Nanobody design against a DUF4325 domain-containing protein

The target is a DUF4325 domain-containing protein from Gammaproteobacteria.

Target sequence: MINIVIAKDFSKTPFGRYTTDSPNSAERFRRDFLVPAFKSGEQDVVVDFRGIAYGIGSSFLEEAFGGLVRKEGLAKSRLKGRLVIKSDMPFYKEQIEKFIDIAEPEAS

Starting nanobody, numbered sequentially along the chain: EVQLVESGGGLVQPGRSLTLSCAASGFTVSNQDVGWYRQAPGKQRELVAAIVGSYTLYADSVKGRFTISRDNAKNSIYLQMNSLRPEDTALYYCAADVLSDRKSYWGQGTQVTVSS

Backbone model:
Amino acid sequence: MINIVIAKDFSKTPFGRYTTDSPNSAERFRRDFLVPAFKSGEQDVVVDFRGIAYGIGSSFLEEAFGGLVRKEGLAKSRLKGRLVIKSDMPFYKEQIEKFIDIAEPEAS
Amino acid sequence: EVQLVESGGGLVQPGRSLTLSCAASGFTVSNQDVGWYRQAPGKQRELVAAIVGSYTLYADSVKGRFTISRDNAKNSIYLQMNSLRPEDTALYYCAADVLSDRKSYWGQGTQVTVSS
Repeated sequence: MINIVIAKDFSKTPFGRYTTDSPNSAERFRRDFLVPAFKSGEQDVVVDFRGIAYGIGSSFLEEAFGGLVRKEGLAKSRLKGRLVIKSDMPFYKEQIEKFIDIAEPEAS
Repeated sequence: EVQLVESGGGLVQPGRSLTLSCAASGFTVSNQDVGWYRQAPGKQRELVAAIVGSYTLYADSVKGRFTISRDNAKNSIYLQMNSLRPEDTALYYCAADVLSDRKSYWGQGTQVTVSS
């Protein structure tokens, strides 16, 4: 089990899609935390949303998690079988699952 | 074409108030992450205030003085700035993350100068 605690390991204030928007962007979170976790083995990857200062927007969630399929080429079925979302509210899990479901690999 | 146009900046004395407006076109501001950023000369651009989902966010330096709001009927975003200080002097940008485009859009900025 690989644990990523966003507020501790990344930022209490995640924001924006790209590094040009914010240093605490979805692009950086995906590349530095999500991709290494999914590529380190076959373990479940737990992403914990508790302790962030406020909310995380749909654009961040789409870029970070939808981007695993669109930009990193990870298979949807393996993401959904291994990804565990910890949160006090179902909103983050619901949005992340939707974004992974609708994502398509981007052509190079 | 997506556009964001800021207005309402100017020169004001410390302790006074300003309201910034951001008119959006080419998309509807409802259901998008929107915000205000600022950049002073020689400094990095910083978040001032944002509406993200159902939440509002404020930089610690502006909490209690600034209020962000959204008017869906006018397709506009506002920043009410009270009790202005010289350190609030900056170029203020409106920004929106348009989910369907997977892209962030920025306005040209409006200058706020707080000086006695």

All structures and binding changes described here are computed predictions, not laboratory measurements.

1. The first step gives the binder tyrosine in place of Leu57 in CDR2, plus proline in place of Arg102 and arginine in place of Ser104 in CDR3. Leu57 rests on target Tyr54, and Ser104 grazes target Asp21. Arg102 lies against target Arg17 and Arg70, with a salt bridge to Glu62 and a backbone hydrogen bond to Tyr18. Judged against the starting design, the variant's predicted hold is looser. No reliable pose emerges, and no single swap can be blamed.

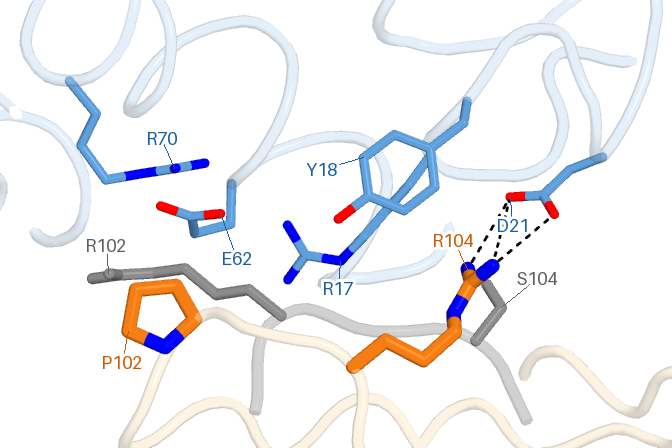
Proline in place of Arg102 and arginine in place of Ser104, with old side chains gray, new ones orange and target residues, including Arg17, Asp21 and Glu62, blue. Dashes in these pictures mark polar contacts in a single prediction; the text follows the consensus of the predictions, so the two can differ.

2. The starting design takes arginine in place of Tyr55, a CDR2 residue that brushes target Met89. There is reason to expect weaker binding, and the swap is dropped. The complex is too uncertain for its contacts to explain why.

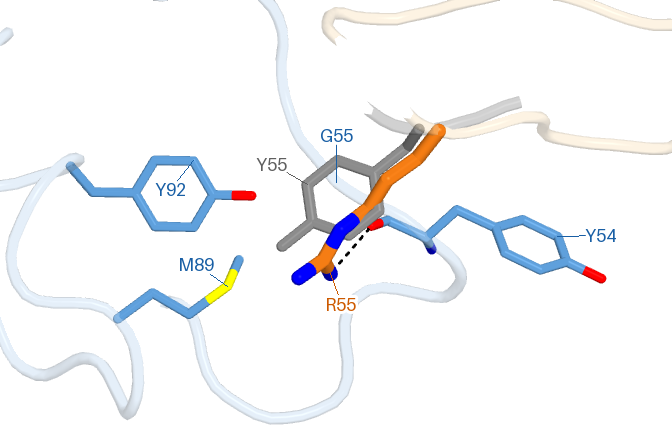
Arginine in place of Tyr55, with target Tyr54, Gly55, Met89 and Tyr92.

3. This step combines glutamate in place of Asp33 in CDR1, arginine in place of Tyr55 and methionine in place of Leu57. The old residues touch target Gly57, Met89 (faintly) and Tyr54, respectively. The variant is predicted to bind more avidly than the starting design, and all three swaps carry forward. Arg55 grazes target Gly55, Met57 rests on it, and binder Trp106 gains a hydrogen bond to target Asp21. Glu33 hydrogen-bonds to the backbone of target Ser58 and Ser59 at the start of a helix, where exposed amide groups generally suit a carboxylate. That may help, though this step cannot apportion the credit.

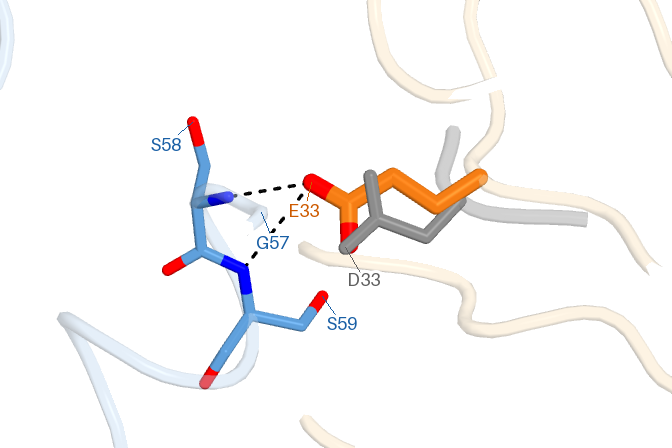
Glutamate in place of Asp33, with target Gly57, Ser58 and Ser59.

4. CDR3 takes glutamate in place of Asp97, which forms a salt bridge with target Arg17 and a hydrogen bond with target Ser59. The swap decreases predicted affinity relative to the best design so far, so Asp97 stays. Glu97 still touches Ser59 but loses both bonds and lies near target Asp21. The extra length probably moves the charge from an attractive spot to a repulsive one.

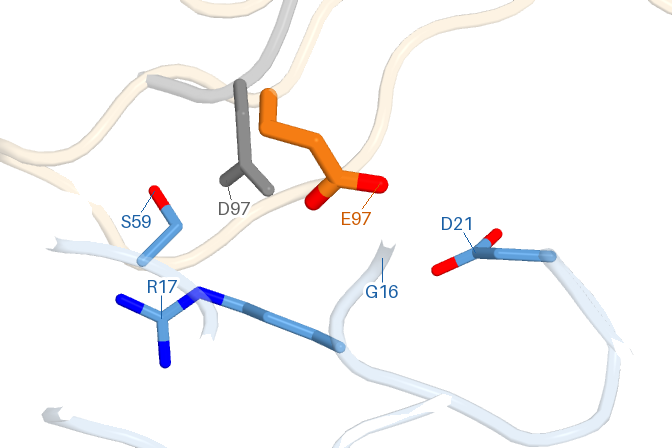
Glutamate in place of Asp97, with target Arg17, Asp21 and Ser59.

5. The swap is glutamine in place of Glu33, which bonds to the backbone of target Ser58 and Ser59. Judged against the best design so far, the modelled hold is far looser, and Glu33 stays. The variant has no dependable pose. Since glutamine is similar in size but neutral, the negative charge appears to matter.

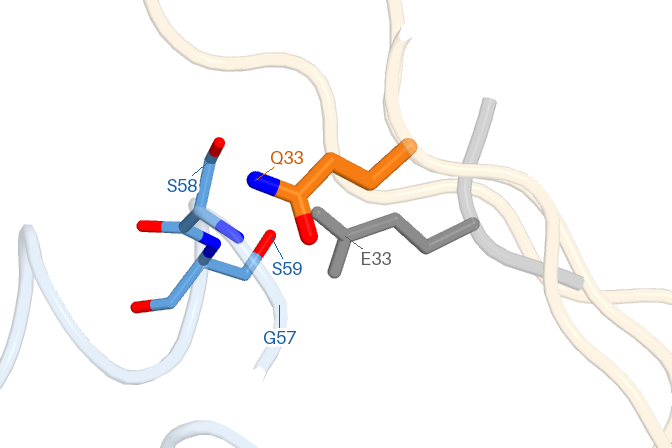
Glutamine in place of Glu33, with target Gly57, Ser58 and Ser59.

6. CDR3 takes tryptophan in place of Ser104, which hydrogen-bonds to target Asp21. There is reason to expect much stronger binding, and the swap carries forward. Trp104 lies across target Gly16, Arg17, Asp21 and Ser59, and hydrogen-bonds to that serine. The broad indole probably fills space between the target's loop and helix that serine leaves open, while offering a hydrogen-bond donor.

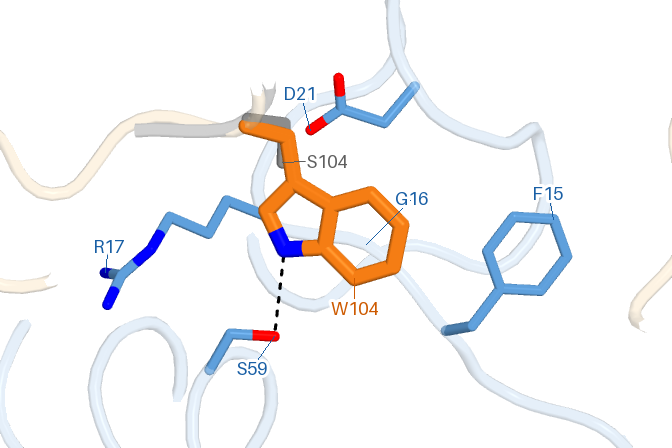
Tryptophan in place of Ser104, with target Gly16, Arg17, Asp21 and Ser59.

7. This step combines tyrosine in place of Arg55, leucine in place of Met57 and tyrosine in place of Trp104. Arg55 now touches target Phe91, Met57 meets target Tyr54 and Gly55, and Trp104 spans the loop and helix. The variant is predicted to bind far less avidly than the best design so far and is set aside. Tyr55 keeps the Phe91 contact, Leu57 only skims target Ile56 and Met89, and Tyr104 touches just target Ser59. Binder Trp106 also loses target Asp21. Reduced coverage of the loop may contribute, but the swaps' effects are not separated.

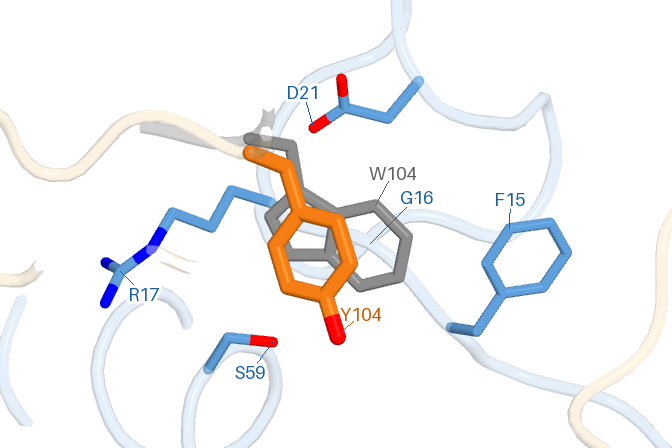
Tyrosine in place of Trp104, with target Gly16, Arg17, Asp21 and Ser59.

8. CDR1 takes isoleucine in place of Val29, which has no consistent contact with the target. The swap leaves predicted affinity about unchanged, and Val29 stays. Binder Met57 picks up target Ile56, but Ile29 itself remains off the interface, which probably explains why the added carbon matters little.

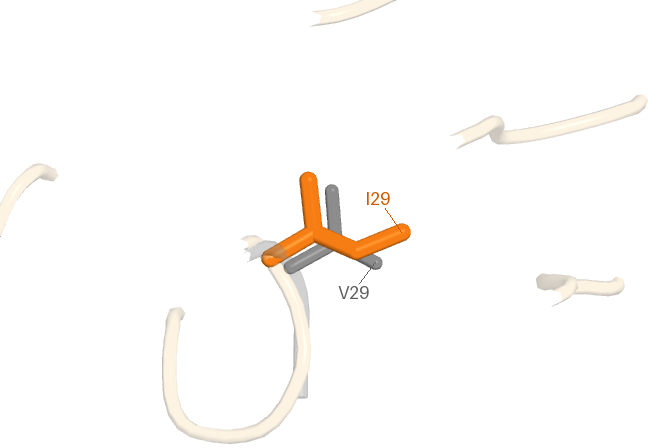
Isoleucine in place of Val29, with no target residue near enough to draw.

9. The swap is tyrosine in place of Arg55, which leans on target Phe91. Judged against the best design so far, the computed hold is far looser, so Arg55 stays. Tyr55 settles on target Met89 instead. Arginine may suit the aromatic ring of Phe91, but it loses to tyrosine in step 2, so its advantage seems to depend on the other swaps now present.

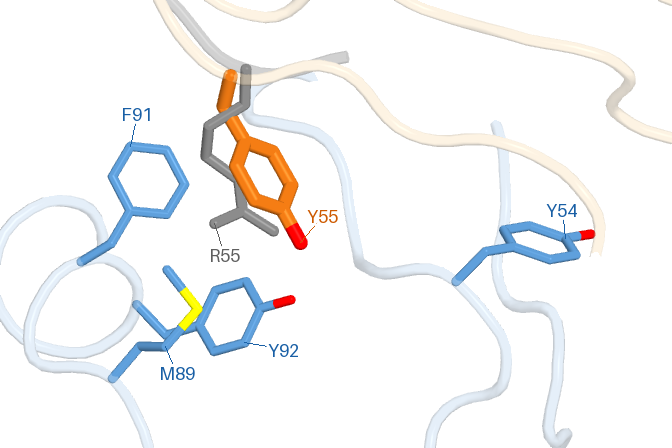
Tyrosine in place of Arg55, with target Tyr54, Met89, Phe91 and Tyr92.

10. CDR3 takes tyrosine in place of Arg102, which pairs with target Glu62 and lies against target Arg17 and Arg70. There is reason to expect much weaker binding, and the swap is dropped. Tyr102 touches the same residues and keeps the backbone bond to target Tyr18, but cannot form the salt bridge. Binder Val52 and Asp97 also lose packing against target Gly57 and Arg17, respectively. Bulk apparently cannot replace positive charge here.

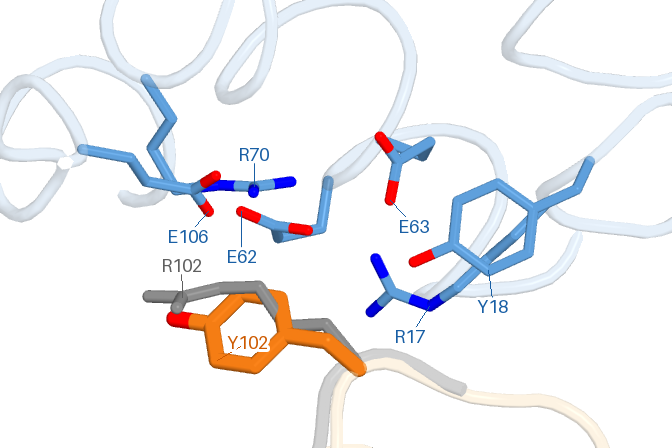
Tyrosine in place of Arg102, with target Arg17, Tyr18, Glu62 and Arg70.

11. The swap is aspartate in place of Glu33, which rests on target Gly57 and bonds to target Ser58 and Ser59. The variant is expected to bind far less avidly than the best design so far, so Glu33 stays. Asp33 holds only Ser58, while binder Trp104 loses target Gly16 and binder Trp106 loses target Asp21. The shorter acid probably cannot engage the helix without disturbing contacts elsewhere.

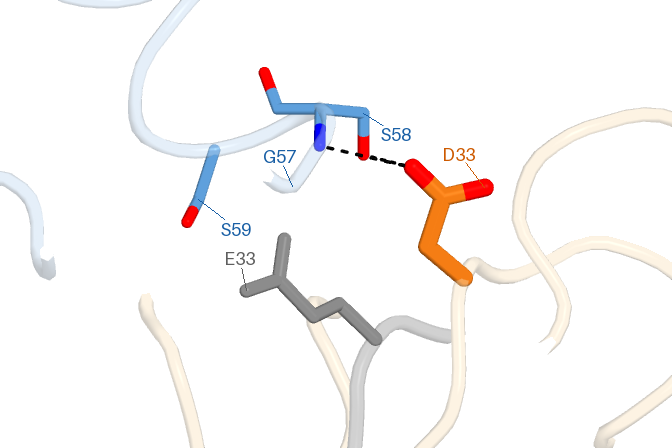
Aspartate in place of Glu33, with target Gly57, Ser58 and Ser59.

12. This step combines aspartate in place of Glu33, aspartate in place of Gly53 and phenylalanine in place of Trp104. Glu33 and Trp104 both bond to target Ser59, whereas Gly53 in CDR2 makes no regular contact. Together the swaps sharply decrease predicted affinity, and none is kept. There is no trustworthy pose to interpret. Asp33 alone is costly in step 11, so the other swaps cannot be judged.

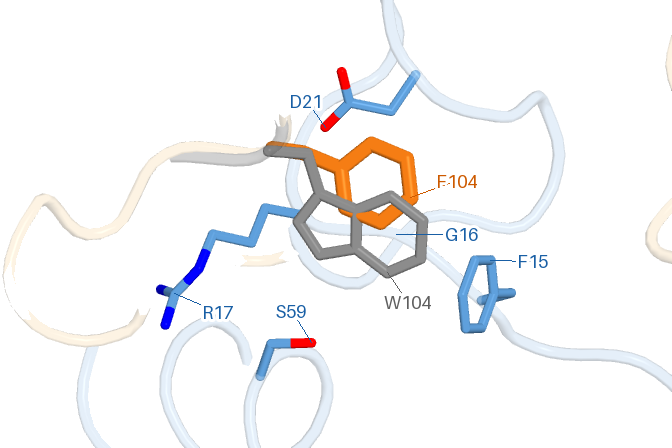
Phenylalanine in place of Trp104, with target Phe15, Arg17, Asp21 and Ser59.

13. CDR3 takes serine in place of Leu99, which now only brushes target Arg17 and Glu62. Judged against the best design so far, the predicted hold is firmer, and the swap carries forward. Ser99 has no persistent target contact, and binder Arg102 now sits near the like charge of target Arg17, so the contacts do not explain the gain. A small polar residue may simply suit this charged edge better than a hydrophobic one.

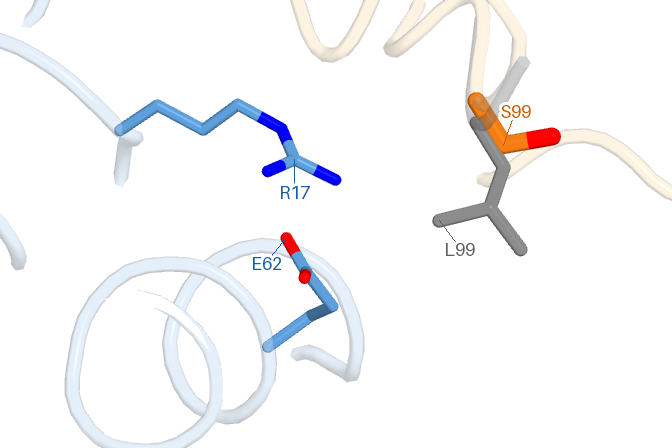
Serine in place of Leu99, with target Arg17 and Glu62.

14. The swap is asparagine in place of Arg102, which now forms salt bridges with target Glu62 and Glu106. There is reason to expect weaker binding, so Arg102 stays. Asn102 hydrogen-bonds to target Arg17 and keeps the backbone bond to target Tyr18, but the salt bridges are gone. Attraction to the target's glutamates seems to outweigh repulsion from its nearby arginines.

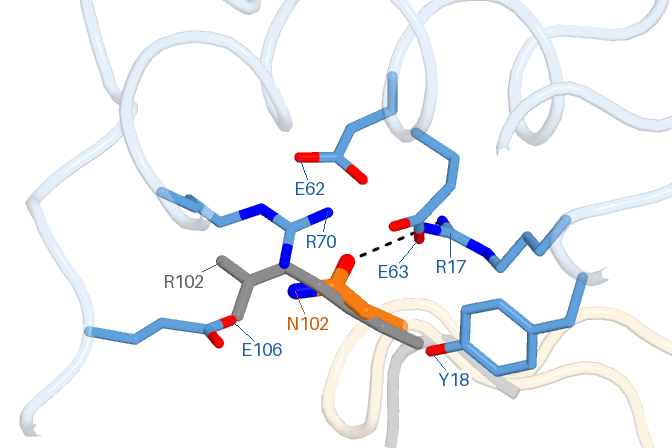
Asparagine in place of Arg102, with target Arg17, Tyr18, Glu62 and Glu106.

15. CDR3 takes lysine in place of Arg102, the partner of target Glu62 and Glu106. The variant is predicted to bind about as well as the best design so far, which keeps its arginine. Lys102 lies against target Arg17, Glu62 and Arg70 and retains the backbone bond to Tyr18, though it shows no salt bridge. Alongside tyrosine and asparagine, this suggests that positive charge matters more than a particular pairing.

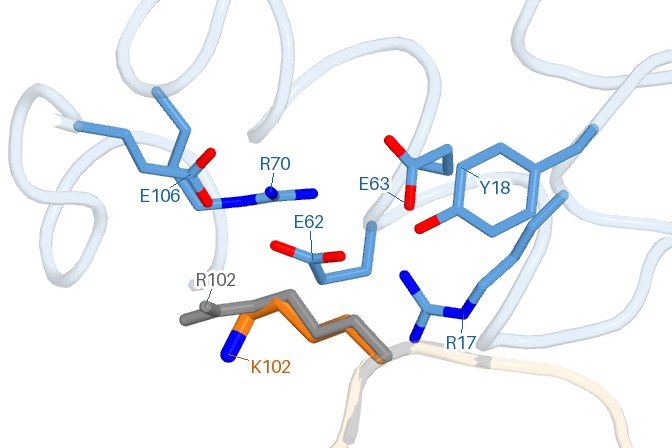
Lysine in place of Arg102, with target Arg17, Tyr18, Glu62 and Arg70.

16. The swap is glutamine in place of Asp97, which touches target Ser59 and pairs with target Arg17. It greatly decreases computed affinity, and Asp97 stays. Gln97 touches both residues without a salt bridge, and binder Trp104 loses contact with target Phe15. Taken with step 4, the position appears to need both a negative charge and a short side chain.

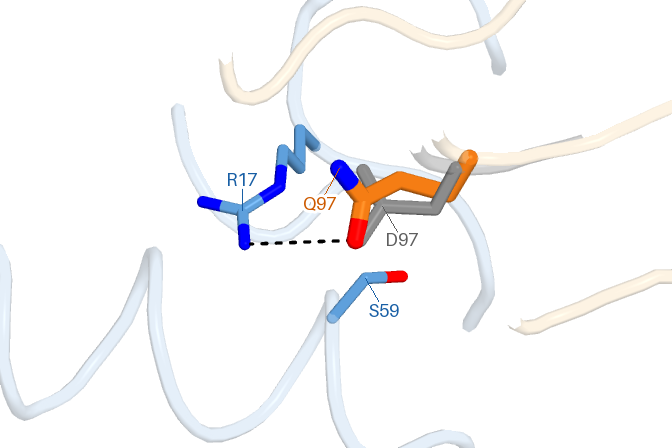
Glutamine in place of Asp97, with target Arg17 and Ser59.

17. With Ser99 now present, the binder takes aspartate in place of Glu33, which bonds to target Ser58 and Ser59. Judged against the best design so far, the modelled hold is far looser, and the swap is dropped. Asp33 keeps those hydrogen bonds this time, but binder Arg55 loses target Phe91 and a bond to the backbone of target Ile56. Binder Leu47 also moves from target Tyr54 to Phe15. The binder may be shifting to accommodate the shorter acid, again at a cost elsewhere.

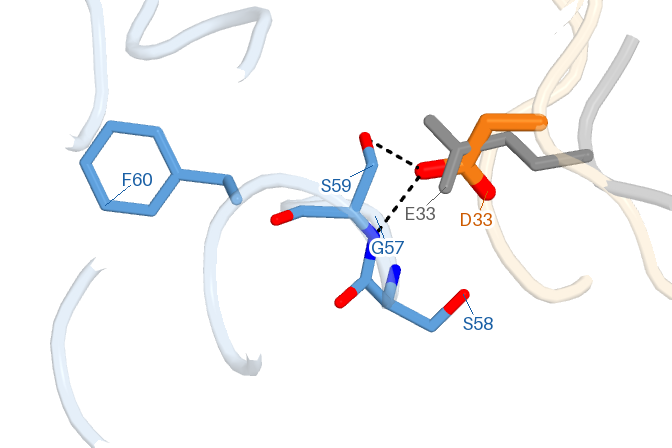
Aspartate in place of Glu33, with target Gly57, Ser58, Ser59 and Phe60.

18. CDR1 takes lysine in place of Glu33, which rests on target Gly57 and bonds to the helix that follows. The variant is predicted to bind far less avidly than the best design so far, so Glu33 stays. Lys33 finds no stable contact, binder Val52 loses target Gly57, and binder Arg55 loses target Ile56 and Phe91. Lysine's charged amine cannot accept the backbone hydrogen bonds and is probably disfavored at the helix's partially positive end.

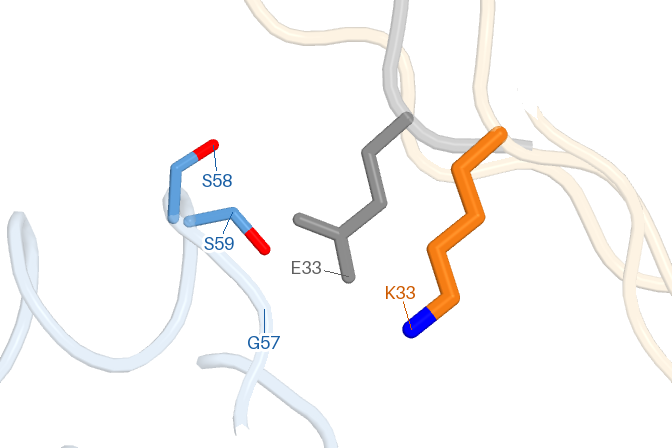
Lysine in place of Glu33, with target Gly57, Ser58 and Ser59.

The best design overall comes from step 13 and carries Glu33, Arg55, Met57, Ser99 and Trp104. It is predicted to bind far better than the starting design, with a confidently modelled interface.

Final sequence: EVQLVESGGGLVQPGRSLTLSCAASGFTVSNQEVGWYRQAPGKQRELVAAIVGSRTMYADSVKGRFTISRDNAKNSIYLQMNSLRPEDTALYYCAADVSSDRKWYWGQGTQVTVSS

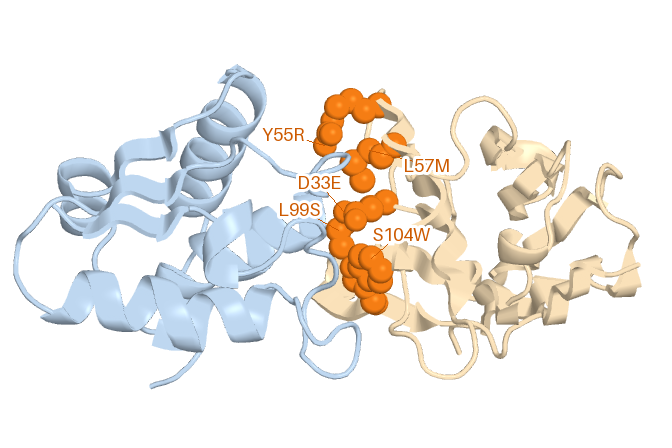
The whole final complex, with the target pale blue, the binder pale orange and side chains that differ from the start as orange spheres.

The predictions favor a binder that engages both the target helix beginning at Ser58 and the target loop around Arg17. At binder position 33 they favor glutamate, whose charge and reach appear to suit the helix backbone. They also favor a short acid at 97 facing target Arg17, tryptophan at 104 spanning loop and helix, and arginine or lysine at 102 near target Glu62. Binder framework residues Tyr37, Leu47 and Trp106 add contacts with target Phe15, Tyr54 and Asp21, respectively, though their importance is untested.

Arginine at binder position 55 is favored once Glu33, Met57 and Trp104 are present, but not in the starting design. Serine is preferred to leucine at 99. Methionine at 57 and smaller aromatics at 104 appear only alongside other swaps, so their own effects remain open. The predictions argue against shortening, neutralizing or reversing the charge of the acid at 33, lengthening or neutralizing the acid at 97, and removing the positive charge at 102.